The target was a DUF1573 domain-containing protein from Bacteroidota: MKKIGILILFAFFVFQIQAQQKTTKKTTRVVLKFNETTFQYGNIYYGSEGTHAFKFVNAGSEPLLLSRPRSSCGCTVPTWPKAPILPGDSGTINVAYNTHILGEFNKTVTVHSNAPKPVVLHIHGKVVPRPKPMLPVKQTDKGGTPINK

The starting design was a 92-residue helical minibinder: DERIEEYFREALIMFFRFNRRKSDDSKGMNLFSLLFYLFMMVYEFIIENDKKQVRRMFKWIMRKYKDKKAREIIRIVYRLMLRIFRRFFKRA

Here is the predicted structure of the unmutated complex.
Amino acid sequence: MKKIGILILFAFFVFQIQAQQKTTKKTTRVVLKFNETTFQYGNIYYGSEGTHAFKFVNAGSEPLLLSRPRSSCGCTVPTWPKAPILPGDSGTINVAYNTHILGEFNKTVTVHSNAPKPVVLHIHGKVVPRPKPMLPVKQTDKGGTPINK
Amino acid sequence: DERIEEYFREALIMFFRFNRRKSDDSKGMNLFSLLFYLFMMVYEFIIENDKKQVRRMFKWIMRKYKDKKAREIIRIVYRLMLRIFRRFFKRA
């Protein structure tokens, strides 16, 4: 209770300092670099796990801090690192597509951070119906012949 | 809780953008840079239950400063966070 209040007061204090001065010079020290920014699921079955992990590294010289990623409708970001990522460290952003939506999909996730430019991640694929289970052939309609002798 | 953590995170990002202009200071101790890194460590402490991650941030900040006063302040904040951790966040 009291300790959380102290942390909130620190946040307000920092915010007031920022409001006092508004100065920007374009010196980039945070670099959010992904191994890949596009992932192809190919064909995936209805109801399957539509997840993928995008791996990134902080290629800059200052700690990287992510904002909550924004995704297209039907796509979510269930896990992403909320802690600062030190220079040279890596992390993952897990994206998930709702595979209860049949058909082709092209979705995006926009990753904002304290880096100057956001990064847009893309996922592509097609949700297809599952094959119907193959039921054993029942002998009932033919009346099974073997056991009568 | 989650809303408070998100506000904290967004405030730190705003503070970083402001402090980016000040980060080219000439000396070993820049007040805004020190505050930014201390708040980053406090934020990491709030969301991490793993002392190793907070210790890595602490060591990284310590490498940034050679000034004895700055390093002492960083140590004091780190120790205070560890004590607070045992009282408030031990159940996580």

The site lay mostly on loops of the target. The binder's first helix ran along the target's Leu65 to Arg68 and reached Asn114, while its second and third helices covered Pro63 and the stretch from Lys82 to Asp89. Several binder phenylalanines also met the target's hydrophobic N-terminal segment. All structures and effects described here are predictions from a structural model, plausible but never checked by measurement.

The first mutant changed Phe15 to Leu in helix 1, where the ring had rested against the target's Val14 and Gln18. Compared with the running best, still the starting design, it showed a large loss of predicted affinity. The model could not place it with confidence, so it was set aside. The smaller leucine may have filled the space left by the ring poorly.

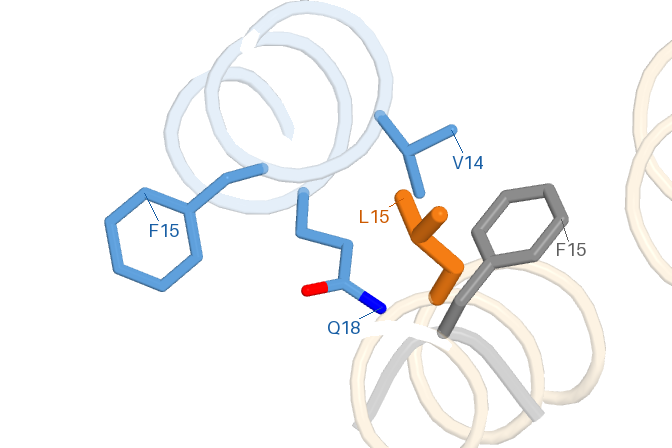
Phe15 to Leu near the target's Val14, Phe15 and Gln18, with the old side chain in gray, the new one in orange and target residues in blue. Throughout, dashed lines are the polar contacts of just the one model drawn; a bond that most other predictions lack is treated as absent in the text.

Phe18 to Met replaced a helix 1 residue that only grazed the target's Gln18 and Thr23. Predicted recognition of the target was about equal to that of the running best, which stayed in place. The binder shifted and the methionine found no lasting partner, suggesting that the ring had contributed little.

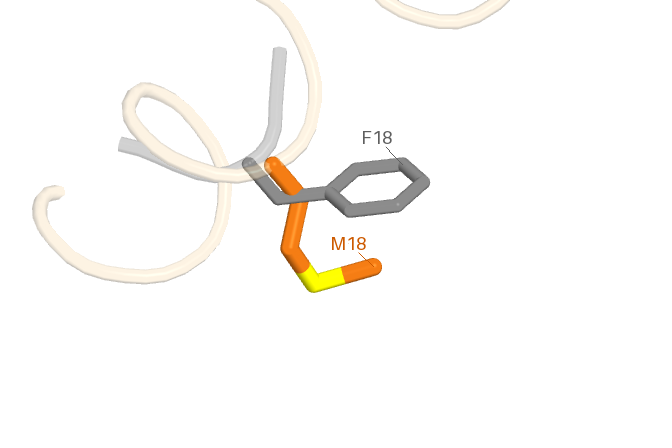
Phe18 to Met, with no target residue near enough to be drawn.

Arg9 to Trp altered a helix 1 side chain that lay against the target's Leu65 and Trp80 and hydrogen-bonded to the backbone of Leu66. Following this substitution, modelled binding was sharply reduced, and the mutant was dropped. The tryptophan made no stable contact and the binder moved, gaining a few contacts elsewhere but losing the hydrogen bond from its Glu10 to the target's Ser67. A rigid ring probably could not reproduce arginine's pairing of a slender stem with a hydrogen-bonding tip.

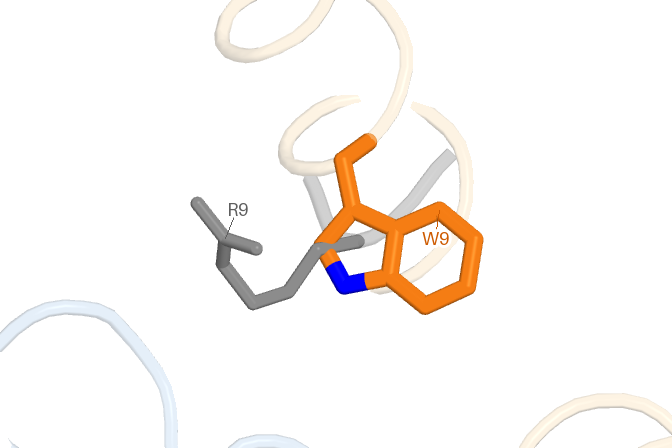
Arg9 to Trp, with no target residue in drawing range.

One mutant combined Ile4 to Met, Phe16 to Gly, Met40 to Ser and Ile47 to Leu. Ile4 had no regular partner, but Phe16 had touched the target's Val30 and Asn114, Met40 its Pro63, Leu65 and Pro84, and Ile47 its Lys82 and Ala83. Together the substitutions gave a severely compromised predicted affinity and were discarded. No reliable complex emerged. Glycine and serine removed much nonpolar surface, and glycine tends to destabilize helices, though no single substitution could be blamed.

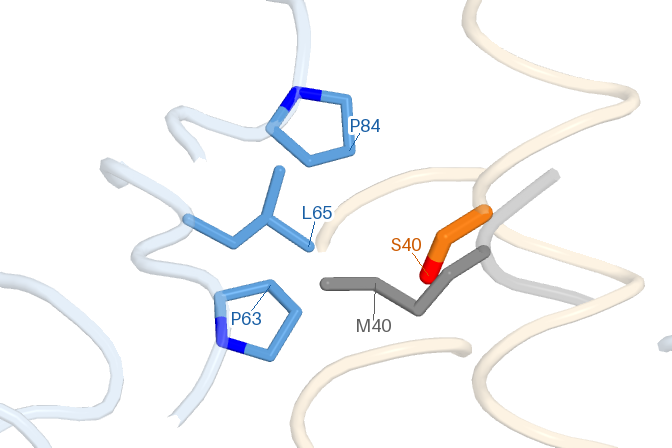
Met40 to Ser beside the target's Pro63, Leu65 and Pro84.

Glu6 to Gln, Phe18 to Tyr, Arg21 to Thr and Glu48 to Asp came together. Glu6 had formed a salt bridge with the target's Arg68, Phe18 and Arg21 had brushed its Thr23, and Glu48, in a loop, had leaned on its Ala83. The changes hurt predicted binding badly and were not kept. Gln6 still hydrogen-bonded to Arg68, but the other new residues made no lasting contact, and the displaced binder lost hydrogen bonds to the target's Ser67 and Glu62. Giving up the charge pair may have been part of the cost.

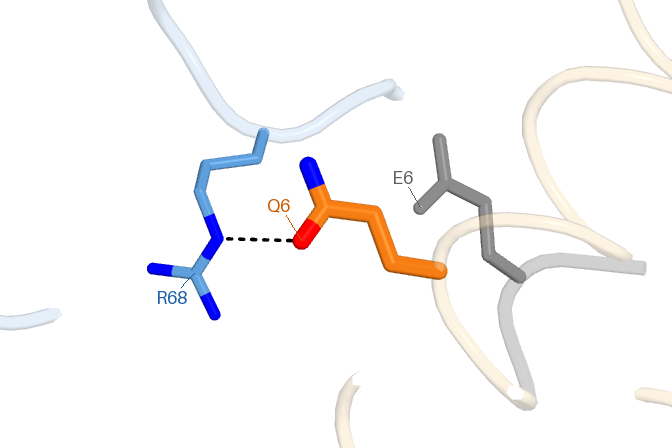
Glu6 to Gln beside the target's Arg68.

Arg21 to Trp was paired with Tyr43 to Leu. Arg21 was peripheral, whereas Tyr43, in helix 2, had lain against the target's Leu65 and Pro84 and hydrogen-bonded to the backbone of Lys82. In the model, the pair made the binder far inferior to the running best, which was retained. The mutant had no dependable placement. Leucine lacks both tyrosine's reach and its hydroxyl, a likely explanation, although the bulky tryptophan could also have interfered.

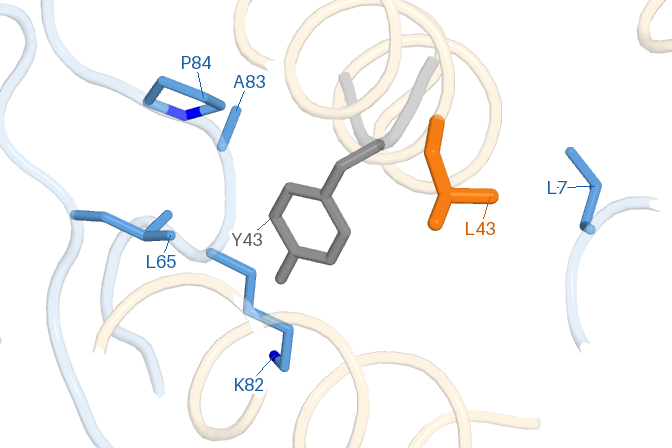
Tyr43 to Leu near the target's Leu65, Lys82, Ala83 and Pro84.

Another mutant carried Arg17 to Glu, Phe18 to Leu, Lys22 to Arg and Phe88 to Tyr. Arg17, in helix 1, had hydrogen-bonded to the backbone of the target's Ser113 and Ala115, while the other three had faint contacts or none. Against the running best, this binder showed a steep loss of computed affinity and was rejected. Its position on the target was uncertain. Glutamate cannot donate hydrogen bonds to backbone carbonyls as arginine can, which made position 17 the leading suspect.

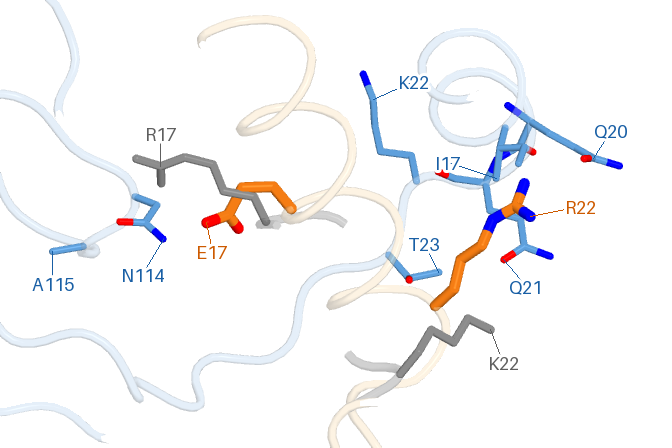
Arg17 to Glu and Lys22 to Arg, with target residues including Thr23, Asn114 and Ala115.

Phe16 to Tyr added a hydroxyl to the helix 1 ring that sat against the target's Val30 and Asn114. Predicted recognition was improved, and this mutant became the running best. Tyr16 kept both contacts and gained a hydrogen bond to the target's Glu62, while the binder's Glu10 settled against the target's Ser67. Tyrosine apparently suited a spot where a nonpolar patch bordered a carboxylate.

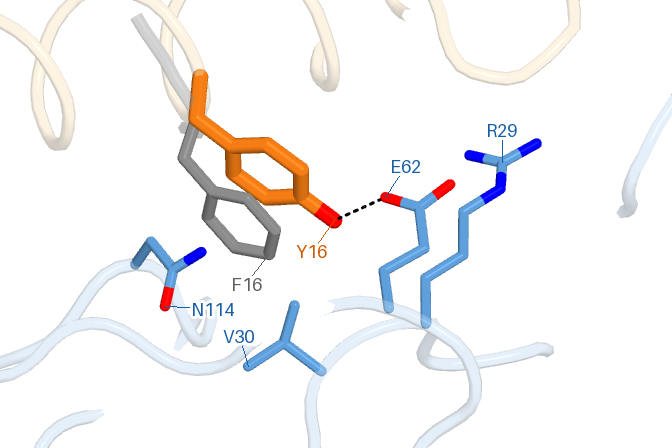
Phe16 to Tyr among the target's Arg29, Val30, Glu62 and Asn114.

Val54 to Gly changed a helix 3 residue with no consistent target contact. Following the substitution, predicted binding was greatly reduced, so valine stayed. Glycine made no contact either, but the binder shifted, its Tyr43 leaving the target's Leu65 and its Ile47 leaving Ala83. The effect was probably indirect, through a loosened helix or poorer packing within the binder.

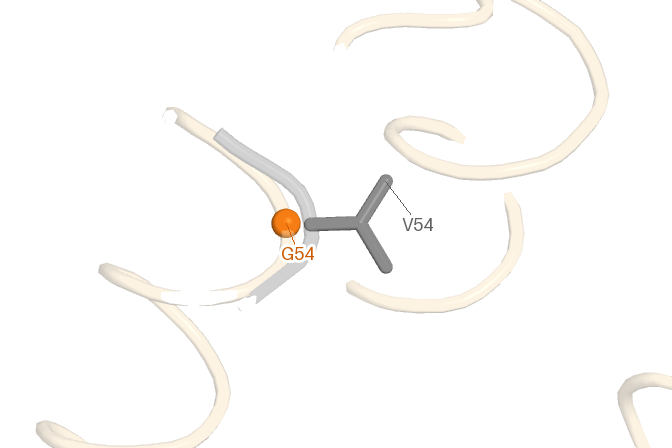
Val54 to Gly, with no target residue close enough to appear.

Ser23 to Glu and Asp24 to Phe, in the loop after helix 1, were combined with Leu35 to Ile and Phe39 to Leu in helix 2. Ser23 had skimmed the target's Thr24 and Arg29, and Asp24 its Thr23 to Lys25; neither helix residue had a stable partner in the running best. The set gave an improved predicted affinity, and all four were carried forward. Glu23 formed a salt bridge with the target's Arg29, and the binder's Met40 and Met57 picked up contacts with the target's Leu65 and Pro63, respectively. The other three new residues stayed clear of the target, so the charge pair was a plausible contributor, though never tested alone.

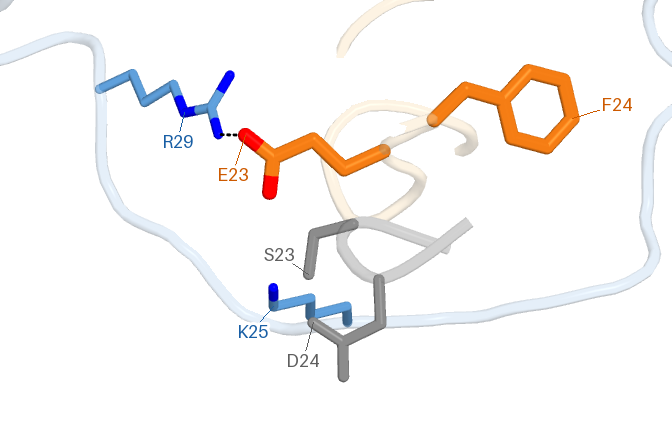
Ser23 to Glu and Asp24 to Phe near the target's Lys25 and Arg29.

Arg9 to Leu returned to the residue that met the target's Leu65, Trp80 and Leu66 backbone. The change hurt modelled binding severely and was abandoned. No convincing complex was found. Leucine offers nonpolar surface but no side-chain hydrogen bond, and together with the tryptophan result this suggested that hydrophobicity could not replace arginine's length and polar tip.

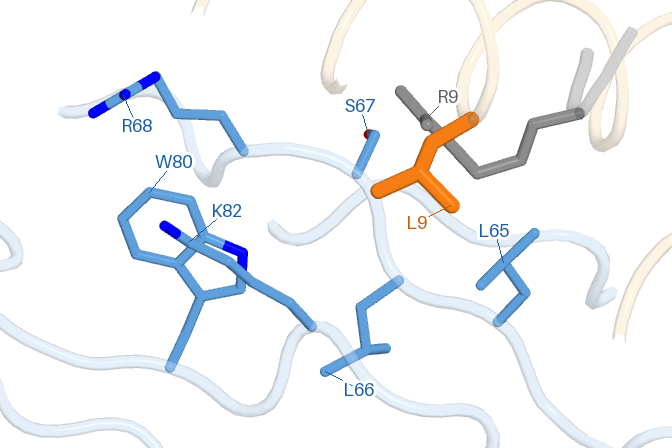
Arg9 to Leu beside the target's Leu65 to Arg68, Trp80 and Lys82.

Ser33 to Asn altered a helix 2 residue that had no regular contact with the target. It left the binder roughly on par with the running best in predicted binding and was not adopted. Asn33 just reached the target's Arg29 and Glu62, presumably too loosely to matter.

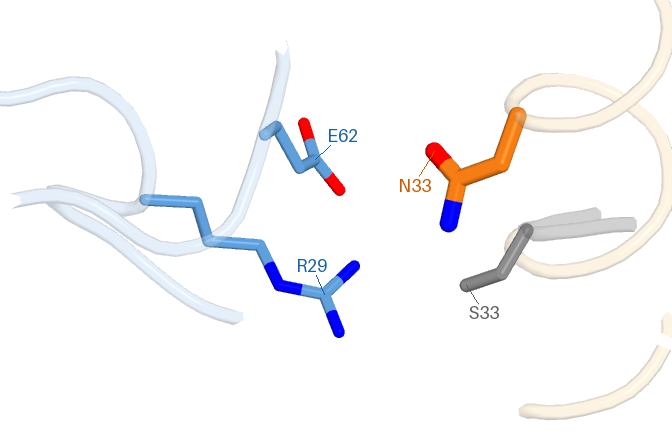
Ser33 to Asn near the target's Arg29 and Glu62.

Phe8 to Glu, Glu10 to Arg, Met40 to Ile and Glu44 to Asp were tried together. Phe8 by then had no stable partner, Glu10 hydrogen-bonded to the target's Ser67, Met40 covered its Pro63, Leu65 and Pro84, and Glu44 also touched Pro84. Relative to the running best, the mutant showed a large loss of predicted affinity and went no further. The model gave no trustworthy arrangement. Possible causes included a new positive charge near the target's Arg68, a β-branched side chain fitting poorly at 40 and a shorter reach at 44.

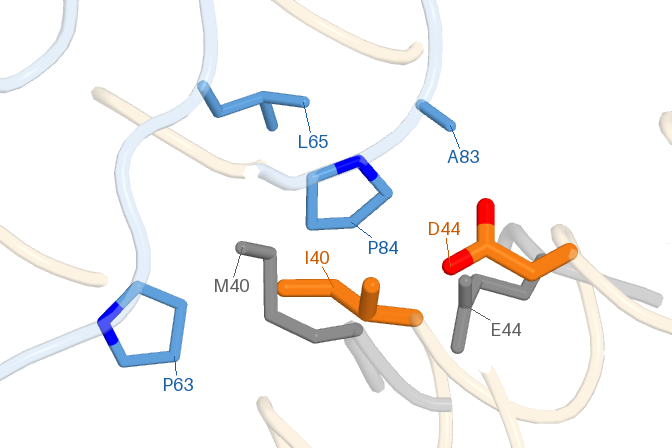
Met40 to Ile and Glu44 to Asp by the target's Pro63, Leu65, Ala83 and Pro84.

Arg20 to Glu reversed a helix 1 charge that formed a salt bridge with the target's Glu62 but also lay against its like-charged Arg29. Predicted recognition was about equal to that of the running best, and arginine stayed. Glu20 only brushed the target's Lys26, Asn114 and Pro116, and the binder's Tyr16 and Arg17 lost their hydrogen bonds to the target. Relief of the repulsion may have offset those losses.

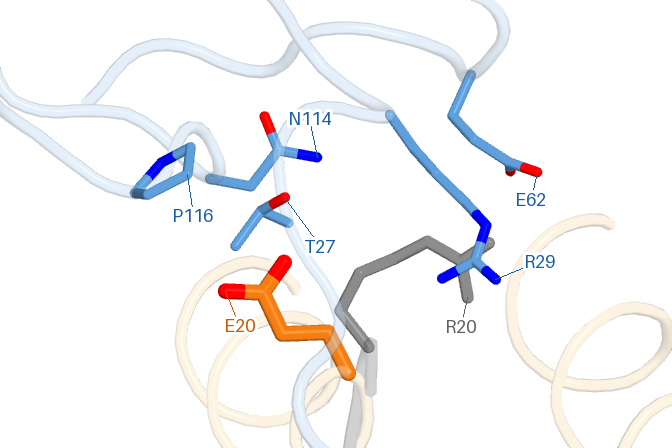
Arg20 to Glu among the target's Thr27, Arg29, Glu62, Asn114 and Pro116.

Glu10 to Phe and Tyr43 to Phe changed the residues that hydrogen-bonded to the target's Ser67 and Lys82 backbone, respectively. Following the pair, computed binding was much reduced, and neither was kept. Neither phenylalanine held a contact, and the binder slid, its Glu44 and Ile47 coming away from the target's Pro84 and Ala83. The polar groups may have helped fix its position, though their separate roles were unresolved.

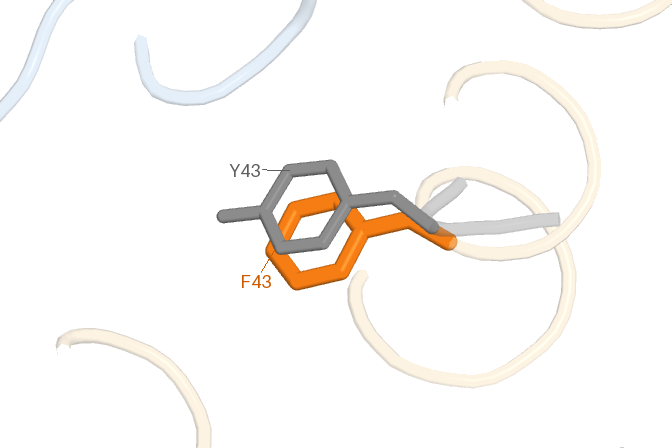
Tyr43 to Phe, with no target residue near enough to be shown.

Arg21 to Ala trimmed a helix 1 residue that had no lasting target contact in the running best. Predicted affinity was essentially conserved, and the running best stood. Alanine made no contact either, so the long side chain seemed dispensable.

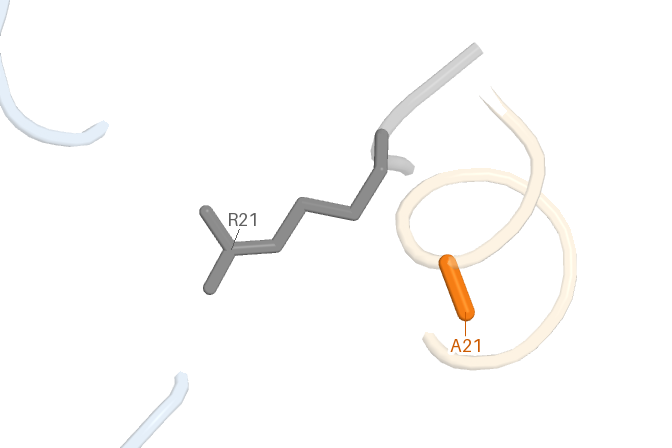
Arg21 to Ala, with no target residue within drawing distance.

Met29 to Tyr and Met40 to Leu both lay in helix 2. Met29 had no consistent partner, while Met40 touched the target's Pro63, Leu65 and Pro84. The changes helped predicted binding, and the mutant became the running best. Tyr29 lay against the target's Arg29 and hydrogen-bonded to Glu62, and Leu40 kept both proline contacts. The binder's Arg20 lost its salt bridge to Glu62 but gained a hydrogen bond to the backbone of the target's Thr27. Tyr29's new contacts offered the likelier explanation, but the two substitutions were not separated.

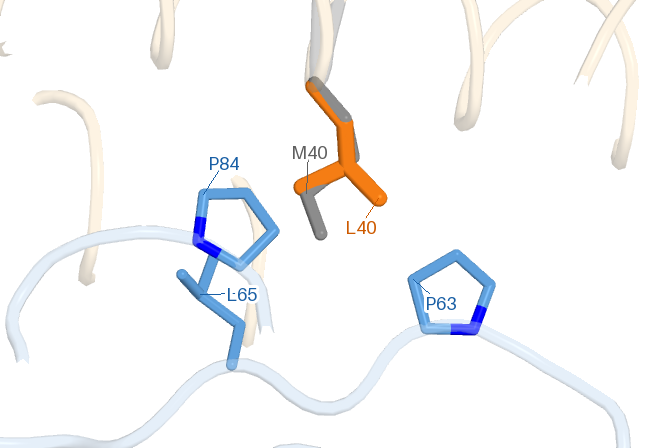
Met40 to Leu against the target's Pro63, Leu65 and Pro84.

That mutant was the best design overall: DERIEEYFREALIMFYRFNRRKEFDSKGYNLFSLIFYLLLMVYEFIIENDKKQVRRMFKWIMRKYKDKKAREIIRIVYRLMLRIFRRFFKRA

It carried Tyr16, Glu23, Phe24, Tyr29, Ile35, Leu39 and Leu40, and its predicted binding was far better than the starting design's, with a confidently modelled interface. The Glu23 salt bridge and the early contacts with the target's hydrophobic N-terminal segment were no longer evident.

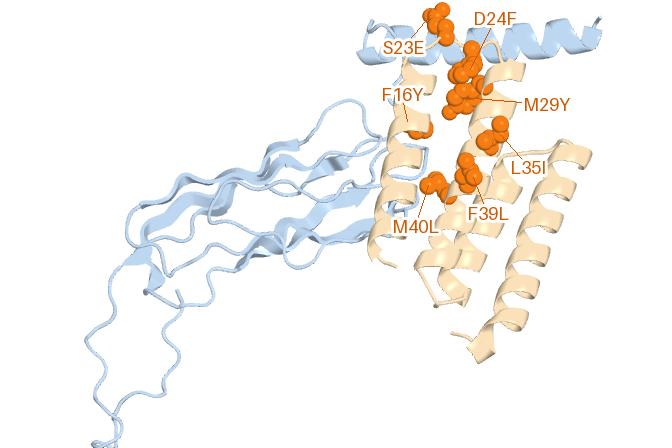
The final complex, with the target in pale blue, the binder in pale orange and side chains that differ from the start as orange spheres.

Overall, the predictions favored nonpolar cover for the target's Pro63, Leu65, Pro84 and Leu86, supplied by the binder's Leu12, Ile13, Leu40, Tyr43, Met57 and Trp60, with well-placed polar groups around it. They favored tyrosines around the target's Glu62: the binder's Tyr16, the only gain traced to a single substitution, along with Tyr29 and the original Tyr37. Among the binder's other positions, the clearest preference was for arginine at 9, reaching the target's Leu66 backbone. Glutamates at 6 and 10, arginine at 17 and the hydroxyl of Tyr43 also appeared worth keeping, though they were changed only in combinations. Positions 18, 20, 21 and 33 each tolerated a single substitution without gain. The predictions argued against hydrophobic replacements for Arg9, leucine at 15 and glycine within helices, even at a position that did not touch the target.